The site on this AsnC family transcriptional regulator poses a problem of mixed chemistry. Across its helices and strands, nonpolar side chains lie among polar and charged ones, so a binder has to cover greasy surface without stranding polar groups away from water. The starting binder is a helical minibinder of 70 residues. All structures and binding outcomes here are computed, and none has been checked by experiment.

Target sequence: MSENLDRIDVSLLRLLQKNGRMANAELAQEANISAATCHRRVQRLMTEGYVRDVRAQLEPAELGFGTLALVGVVLDRSTPDSFGLFEQAVHNIRTILDCYLVAGDFDYFLKIRVKDMADFNRFHASRLIALPGVRQTRTFFVMKEVVDGRPLPL

Starting binder: MPPEVRAVLDDPDLQALEARMFAILNAIQALPPGSDDFRRKVAEFYEKSPDMEEWDRLQLEVHNEAKARQ

Co-folded model of the target and the binder:
Amino acid sequence: MSENLDRIDVSLLRLLQKNGRMANAELAQEANISAATCHRRVQRLMTEGYVRDVRAQLEPAELGFGTLALVGVVLDRSTPDSFGLFEQAVHNIRTILDCYLVAGDFDYFLKIRVKDMADFNRFHASRLIALPGVRQTRTFFVMKEVVDGRPLPL
Amino acid sequence: MPPEVRAVLDDPDLQALEARMFAILNAIQALPPGSDDFRRKVAEFYEKSPDMEEWDRLQLEVHNEAKARQ
């Protein structure tokens, strides 16, 4: 358990991960604390950065984002600013949902959701391989999302 | 459309690879995950699909050659 979190704090975090829209009165009841204490603790959990954000979890396939791909990227390191330029360009591409600088044979891994395979092909050809400094890509089409977005095991 | 993007999308070798690869991937996406049909179609992908590494490599090659001609 975190040095700055007590058992009640962890209970509130568990509840919020299951339902981020749970009303303060319901949270307090589930955690066996007063509404005033619950409000104050949740506020502190947010201001201290334990709760980063509260967002809806969408169903991508129902919204026209049914194709998921992971893309490994290797950059040409011949220029001193290649990583910064790449990252700046990635920030402007909303189709790239996640971008991770990694240790290993790739420099970055990207997570991308598009409508279908034809849309991915167009996106790859027009946006991905045109990103600054790209020397190599490795595309992994996701056939099955075995686990997705699981809550932290508090 | 930039000429290098058009070159990639219109390349006949890439289109042939994509036609085979995408047909199987689309079929997988239409099957209930974990079903027997899903497992068989995944096995078919690994048996019959072109090398994904070659597809990625060829796209970059075609793109870069077309851009160099600009």
């Amino acid at each position: 358990m975190s040095e700055n979190l007590d058992r009640i704090d962890v209970s509130l975090l568990r509840l919020l991960q299951k339902n981020g829209r749970m009303a303060n009165a319901e949270l307090a009841q589930e955690a066996n604390i007063s509404a005033a204490t619950c409000h104050r603790r949740v506020q502190r959990l947010m201001t201290e950065g334990y709760v980063r954000d509260v967002r809806a979890q969408l169903e991508p396939a129902e919204l026209g984002f049914g194709t998921l791909a992971l893309v490994g990227v290797v950059l040409d390191r011949s220029t001193p600013d290649s990583f910064g330029l790449f990252e700046q360009a990635v920030h402007n591409i909303r189709t790239i949902l996640d971008c991770y600088l990694v240790a290993g044979d790739f420099d970055y891994f990207l997570k991308i959701r598009v409508k279908d395979m034809a849309d991915f092909n167009r996106f790859h050809a027009s946006r991905l391989i045109a990103l600054p400094g790209v020397r190599q890509t490795r595309t992994f089409f996701v056939m099955k999302e075995v686990v997705d977005g699981r809550p932290l095991p508090l | 459309m930039p000429p290098e993007v058009r070159a990639v999308l219109d390349d006949p070798d890439l289109q042939a690879l994509e036609a085979r690869m995408f047909a199987i991937l689309n079929a997988i996406q239409a099957l209930p995950p974990g079903s027997d049909d899903f497992r068989r179609k995944v096995a078919e992908f690994y048996e019959k699909s072109p090398d994904m590494e070659e597809w990625d490599r060829l796209q970059l090659e075609v793109h870069n050659e077309a851009k160099a001609r600009q």

Mutations are always on the binder, and every residue numbered above 70 belongs to the target. Each design is made from, and compared with, the reference: the best design so far, initially the starting binder.

## Design 1: L60E

Binder L60, on helix 3, rests against target I129 and Q136. Under L60E, predicted affinity moves sharply downward, and the binder can no longer be placed reliably. A likely cause is the cost of pulling a carboxylate out of water to sit beside nonpolar I129. L60 stays.

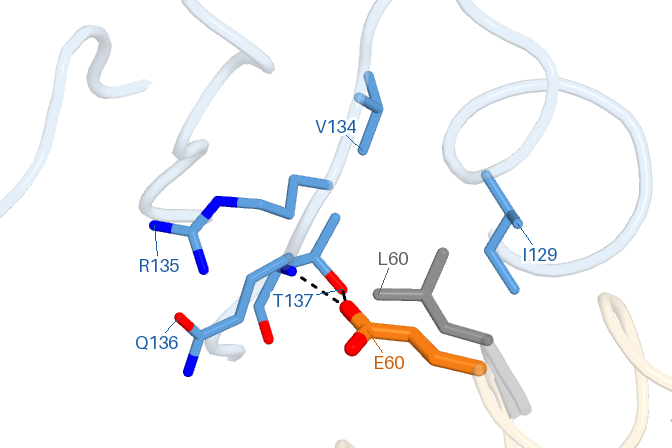
L60E near target I129, V134 and Q136, with the old side chain in gray, the new one in orange and target residues in blue. Throughout, dashed lines are the polar contacts of just the one model drawn; a bond that most other predictions lack is treated as absent in the text.

## Design 2: E53N

E53, on helix 3, lies against target R138 and forms a salt bridge with it. Variant E53N shows essentially no change in predicted affinity. N53 still touches R138 and now hydrogen-bonds to it, which suggests that the charge pairing adds little. The mutation is not carried forward.

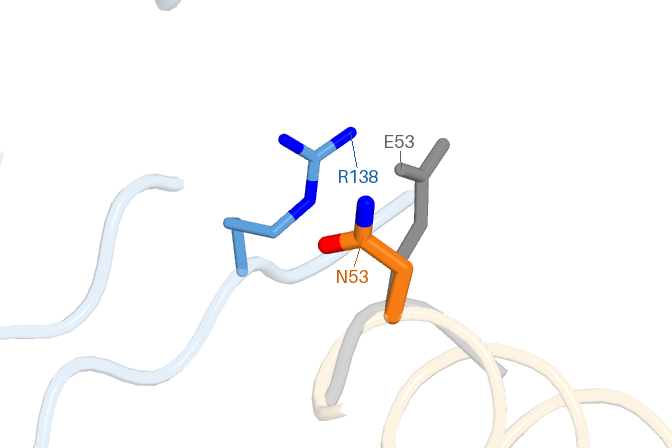
E53N beside target R138.

## Design 3: M21R, L25V, E53D

On helix 2, M21 touches target F141 and L25 spans M117, F141 and M143; on helix 3, E53 pairs with R138. With all three mutations, modelled binding drops steeply and no dependable pose emerges. Adding charge and removing bulk at a nonpolar patch could both hurt, but their effects cannot be separated from each other or from E53D. The reference stands.

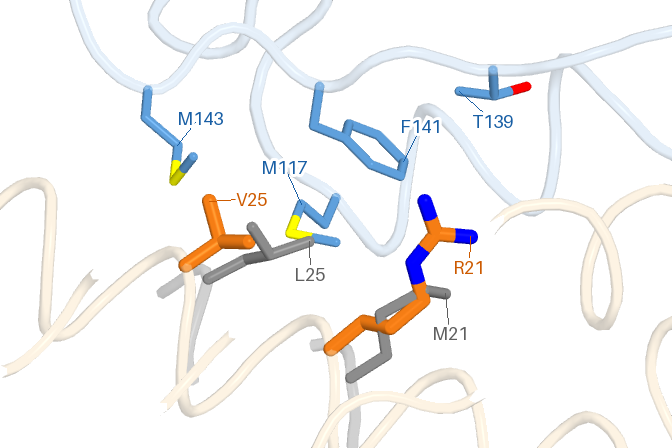
L25V and M21R with target M117, T139, F141 and M143.

## Design 4: F22R, V42I, Q59E

F22 on helix 2 covers target M117, N121 and F141. On helix 3, V42 meets M143, and Q59 hydrogen-bonds to N121 and H124. With these mutations on the binder, predicted binding is down against the reference.

R22 reaches only M117, while I42 still meets M143. E59 keeps the H124 bond and adds one to the A125 backbone, but loses N121. Lost aromatic packing is one plausible cost, though no mutation is isolated. None is kept.

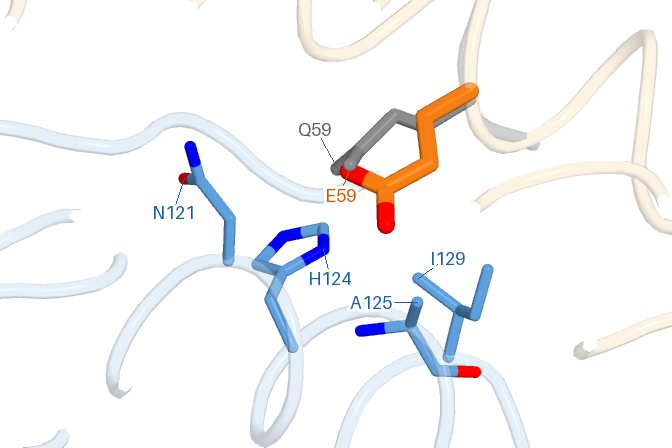
Q59E among target N121, H124, A125 and I129.

## Design 5: M52N

M52, on helix 3, leans on target F141. The predicted interface for M52N is likely equal to that of the reference. N52 stays against F141 and adds a hydrogen bond to the T139 backbone, which may only repay the cost of taking an amide out of water. M52 is retained.

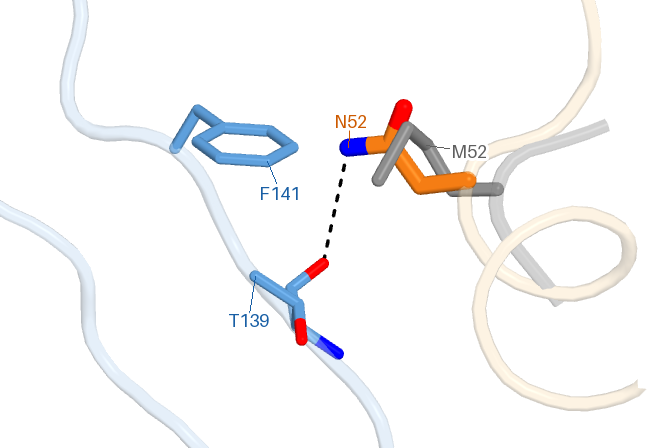
M52N next to target T139 and F141.

## Design 6: F22Y, V42S, H63V

F22 contacts target M117, N121 and F141, V42 contacts M143, and H63, late in helix 3, contacts I129. Under these mutations, computed affinity moves far downward, leaving no trustworthy pose to inspect. New hydroxyls near nonpolar surface and a shorter side chain at I129 are all possible causes. The set is discarded.

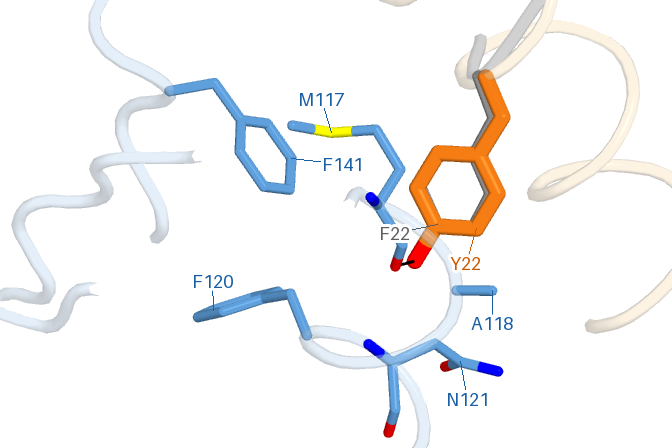
F22Y with target M117, F120, N121 and F141.

## Design 7: F22L, M52F, E53R

F22 and M52 share target F141, with F22 also on M117 and N121, while E53 pairs with R138. This variant, modelled against the target, gives a loss in affinity. L22 retains only M117, F52 finds no lasting partner, and R53 puts positive charge near R138. Thinner coverage of F141 may be responsible, although this design alone cannot exclude charge repulsion. The reference is unchanged.

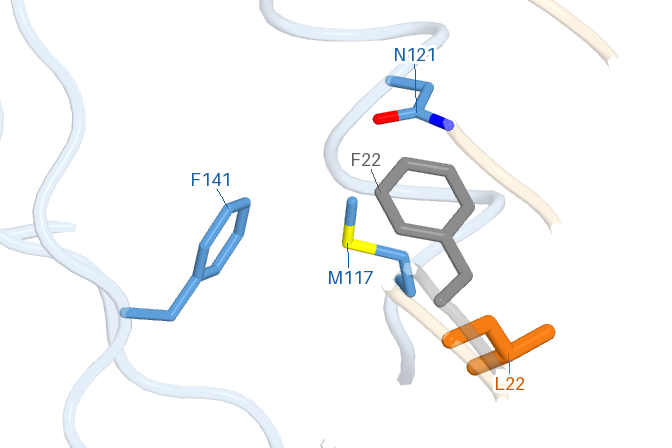
F22L facing target M117, N121 and F141.

## Design 8: L60N

A neutral amide replaces the leucine that meets target I129 and Q136. With L60N, predicted binding drops heavily, and the pose becomes uncertain. Since glutamate fares similarly, the trouble probably goes beyond charge to the loss of nonpolar contact. L60 stays.

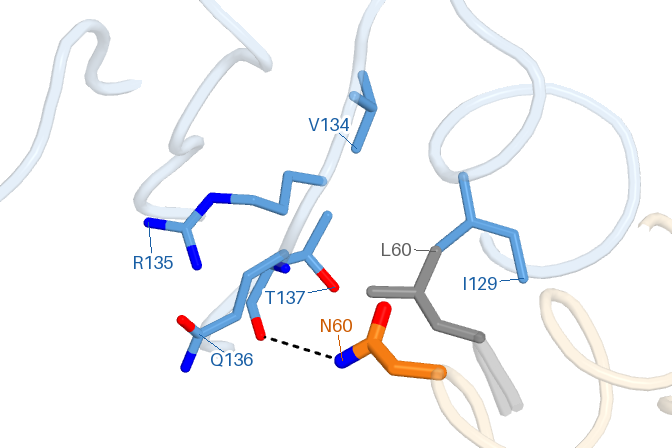
L60N near target I129, V134 and Q136.

## Design 9: N26G, F45I, L60F

N26 on helix 2 touches target M117, F45 on helix 3 touches M143, and L60 touches I129 and Q136. With this set on the binder, computed binding is down relative to the reference.

G26 hardly reaches M117, I45 keeps M143, and F60 spreads onto V134, R135 and T137 as well. Elsewhere, Q59 loses its bond to N121. Glycine may loosen the helix, or the larger ring may displace its neighbours; the causes are confounded. Nothing is carried forward.

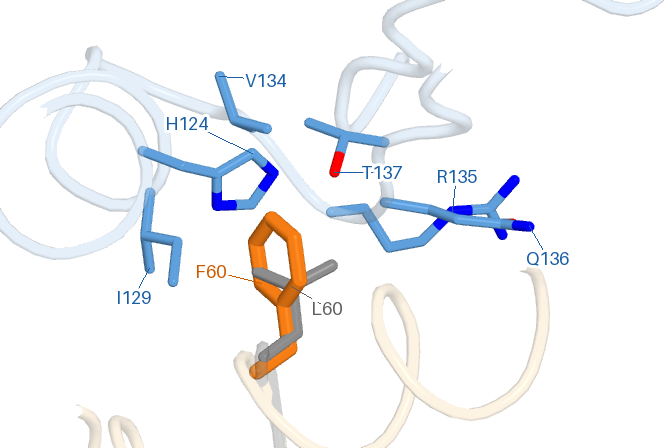
L60F with target H124, I129 and V134 through T137.

## Design 10: Q59P

Q59 hydrogen-bonds to target N121 and H124 and lies against the latter. The modelled interface for Q59P is likely worse than that of the reference. P59 touches H124 but makes neither bond, and the contacts of binder Y46 with M143 and E53 with R138 also go. Proline lacks a backbone NH, so distortion of helix 3 may add to the local loss. Q59 remains.

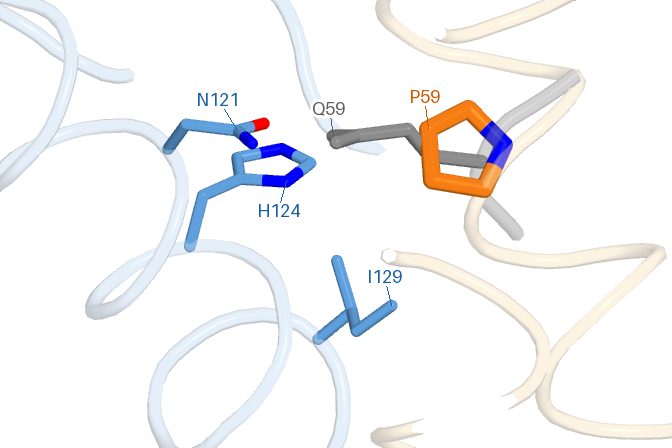
Q59P beside target N121, H124 and I129.

## Design 11: E53R

This mutation reverses the charge of the residue salt-bridged to target R138. Under E53R, predicted affinity does not move appreciably. R53 lies against R138 despite their like charges, perhaps because water screens them. The salt bridge again looks dispensable, and the loss in design 7 more likely involves F22L or M52F. The reference keeps E53.

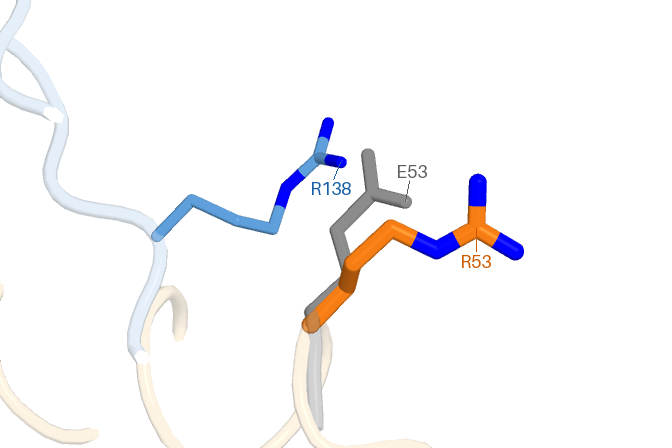
E53R alongside target R138.

## Design 12: D56L

D56, on helix 3, hydrogen-bonds to target H124, T137 and T139, including the T139 backbone, and also touches R138. Variant D56L gives a gain in predicted affinity and becomes the reference.

L56 trades those bonds for packing against F120, H124 and T139. The pose shifts, bringing binder M1 onto A125 and S126 and taking V8 off A125. The aspartate's bonds may never have repaid the cost of burying its charge, whereas leucine is easily buried and reaches the F120 ring.

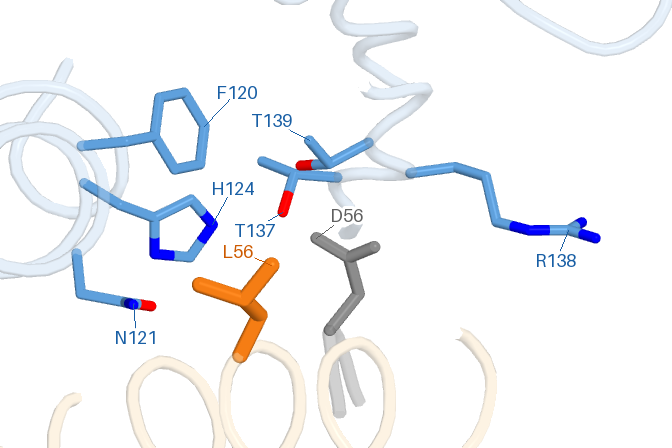
D56L among target F120, H124, T137 and T139.

## Design 13: L60E

In the reference that now carries L56, L60 still meets target I129 and Q136. With L60E tried here, modelled binding drops sharply and no reliable pose is found. The apparent need for a nonpolar residue at this position survives the shift in pose, and L60 stays.

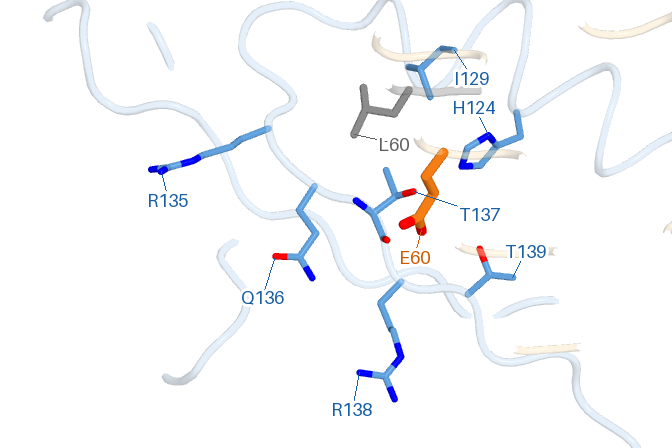
L60E, overlaid on the earlier design's pose, near target H124, I129 and Q136.

## Design 14: L14F, Y46R, E53N

L14 on helix 2 only grazes target N121; on helix 3, Y46 touches M143 and E53 touches R138. With these mutations on the binder, predicted binding is up against the reference, and all three join L56 in the new one.

F14 settles against N121, R46 largely withdraws from M143, and N53 contacts R138 and T139 while bonding to the T139 backbone. The added ring contact and backbone bond could each help. E53N alone is neutral in the starting binder, but the background now differs, so no single mutation earns the credit.

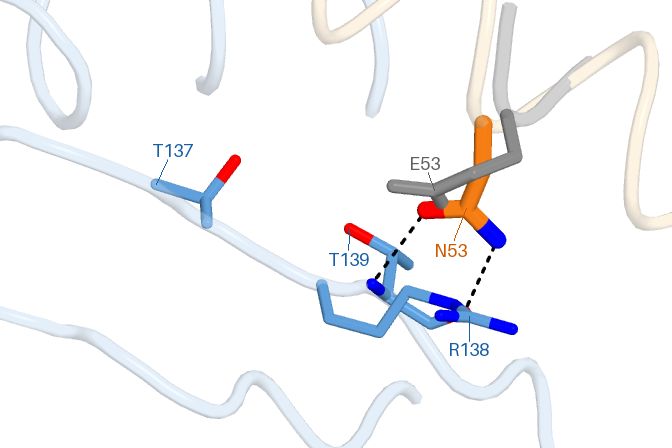
E53N with target T137, R138 and T139.

## Design 15: F45Y

F45 now sits against target M117, F141 and M143. The computed interface for F45Y is likely worse than that of the reference. Y45 keeps the methionines but loses F141, and new bonds from binder E18 and Q29 to the target backbone do not compensate. The hydroxyl probably suits this nonpolar cluster poorly. F45 is retained.

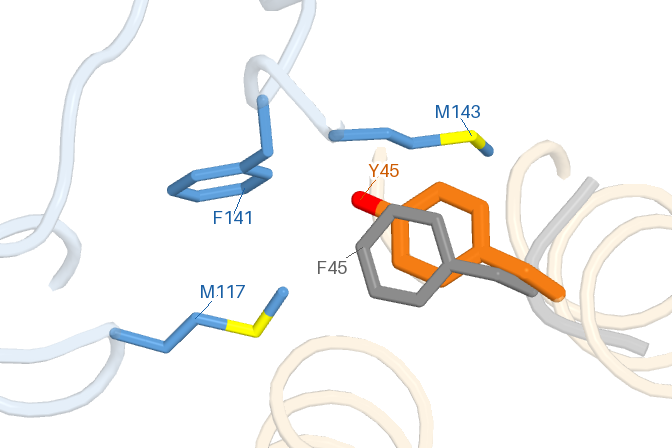
F45Y against target M117, F141 and M143.

## Design 16: L56I

L56 contacts target F120, N121, H124 and T139. Under L56I, predicted affinity moves downward. I56 picks up F141 but loses F120 and N121, and binder N53 no longer packs against R138 and T139. Shape seems to matter as well as hydrophobicity: isoleucine branches closer to the backbone and may be unable to extend toward F120. L56 stays.

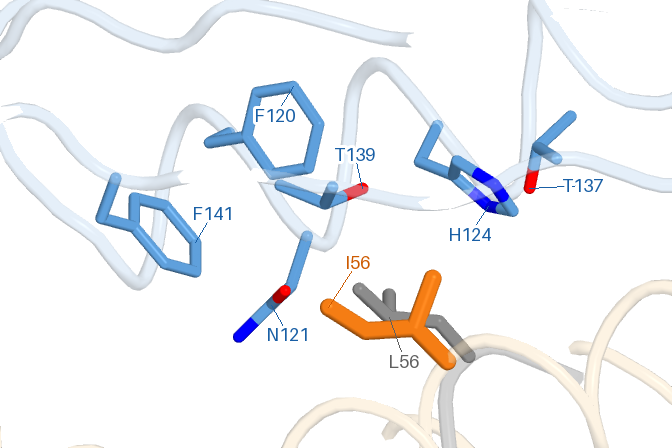
L56I with target F120, H124, T139 and F141.

## Design 17: Q29H, L56Q, L60E

Q29 on helix 2 brushes target G66, V142 and M143. L56 meets F120, N121, H124 and T139, and L60 meets I129 and V134 through Q136. This variant shows a large loss in predicted affinity and has no well-defined pose. L60E could suffice, given its effect alone, so little can be inferred about the other mutations. None is adopted.

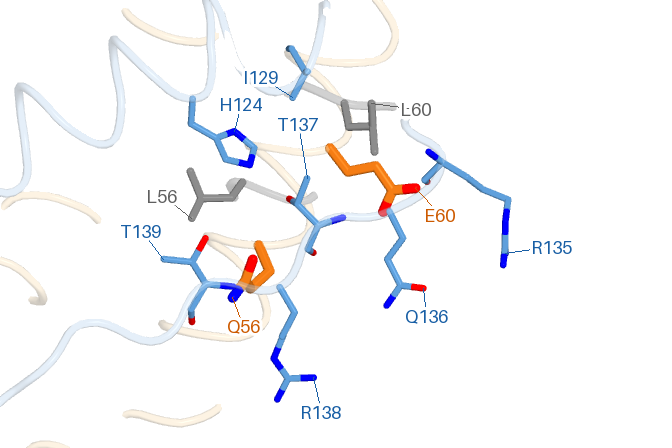
L56Q and L60E, overlaid on the earlier design's pose, with target H124, I129, Q136 and T139.

## Design 18: I28F

I28, on helix 2, rests on target M143. With I28F, modelled binding drops. F28 still touches M143, but binder L25 loses M117, P33 loses K144 and L56 loses N121, while H63 gains A130. The larger ring may wedge the surfaces apart locally. I28 is kept.

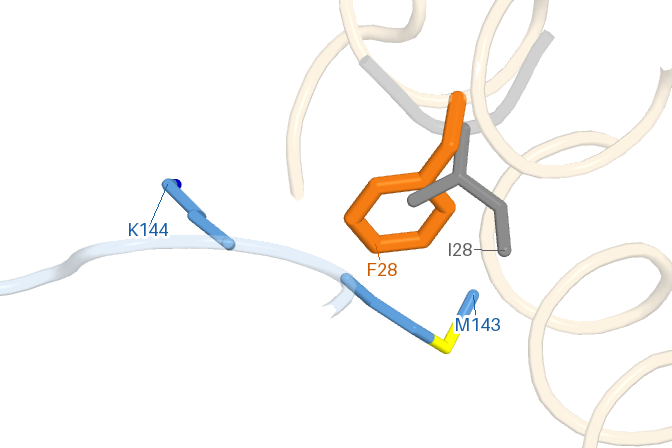
I28F beside target M143 and K144.

## The final design

The best design overall is design 14, which carries L14F, Y46R, E53N and D56L. It is predicted to bind far better than the starting binder, and its interface is modelled with confidence.

Final binder: MPPEVRAVLDDPDFQALEARMFAILNAIQALPPGSDDFRRKVAEFREKSPDMNEWLRLQLEVHNEAKARQ

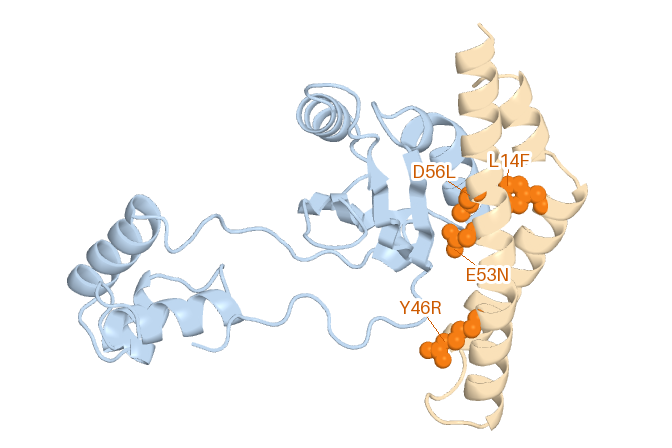
The whole final complex, with the target in pale blue, the binder in pale orange and side chains that differ from the start as orange spheres.

## What this target wants

The predictions favor leucines at binder positions 56 and 60, a turn apart on helix 3. L56 reaches target F120 and H124, and outperforms both a hydrogen-bonded aspartate and isoleucine. L60 covers I129 and the neighbouring strand, where glutamate or asparagine is heavily penalized. Between them, Q59 supplies hydrogen bonds around N121 and H124, and proline is best avoided there.

The target patch of M117, F141 and M143 favors nonpolar side chains of matched size, with phenylalanine over tyrosine at binder position 45 and isoleucine over phenylalanine at 28. M21, F22 and L25 also look worth preserving, although that evidence comes only from combined mutations. The same caution applies to the benefit of F14, R46 and N53.

Binder positions 52 and 53 are more forgiving: each accepts asparagine, and a salt bridge to target R138 appears unnecessary. Overall, the predictions favor well-fitted nonpolar packing over extra hydrogen bonds, and argue against putting charge, polar groups or excess bulk into the nonpolar contacts.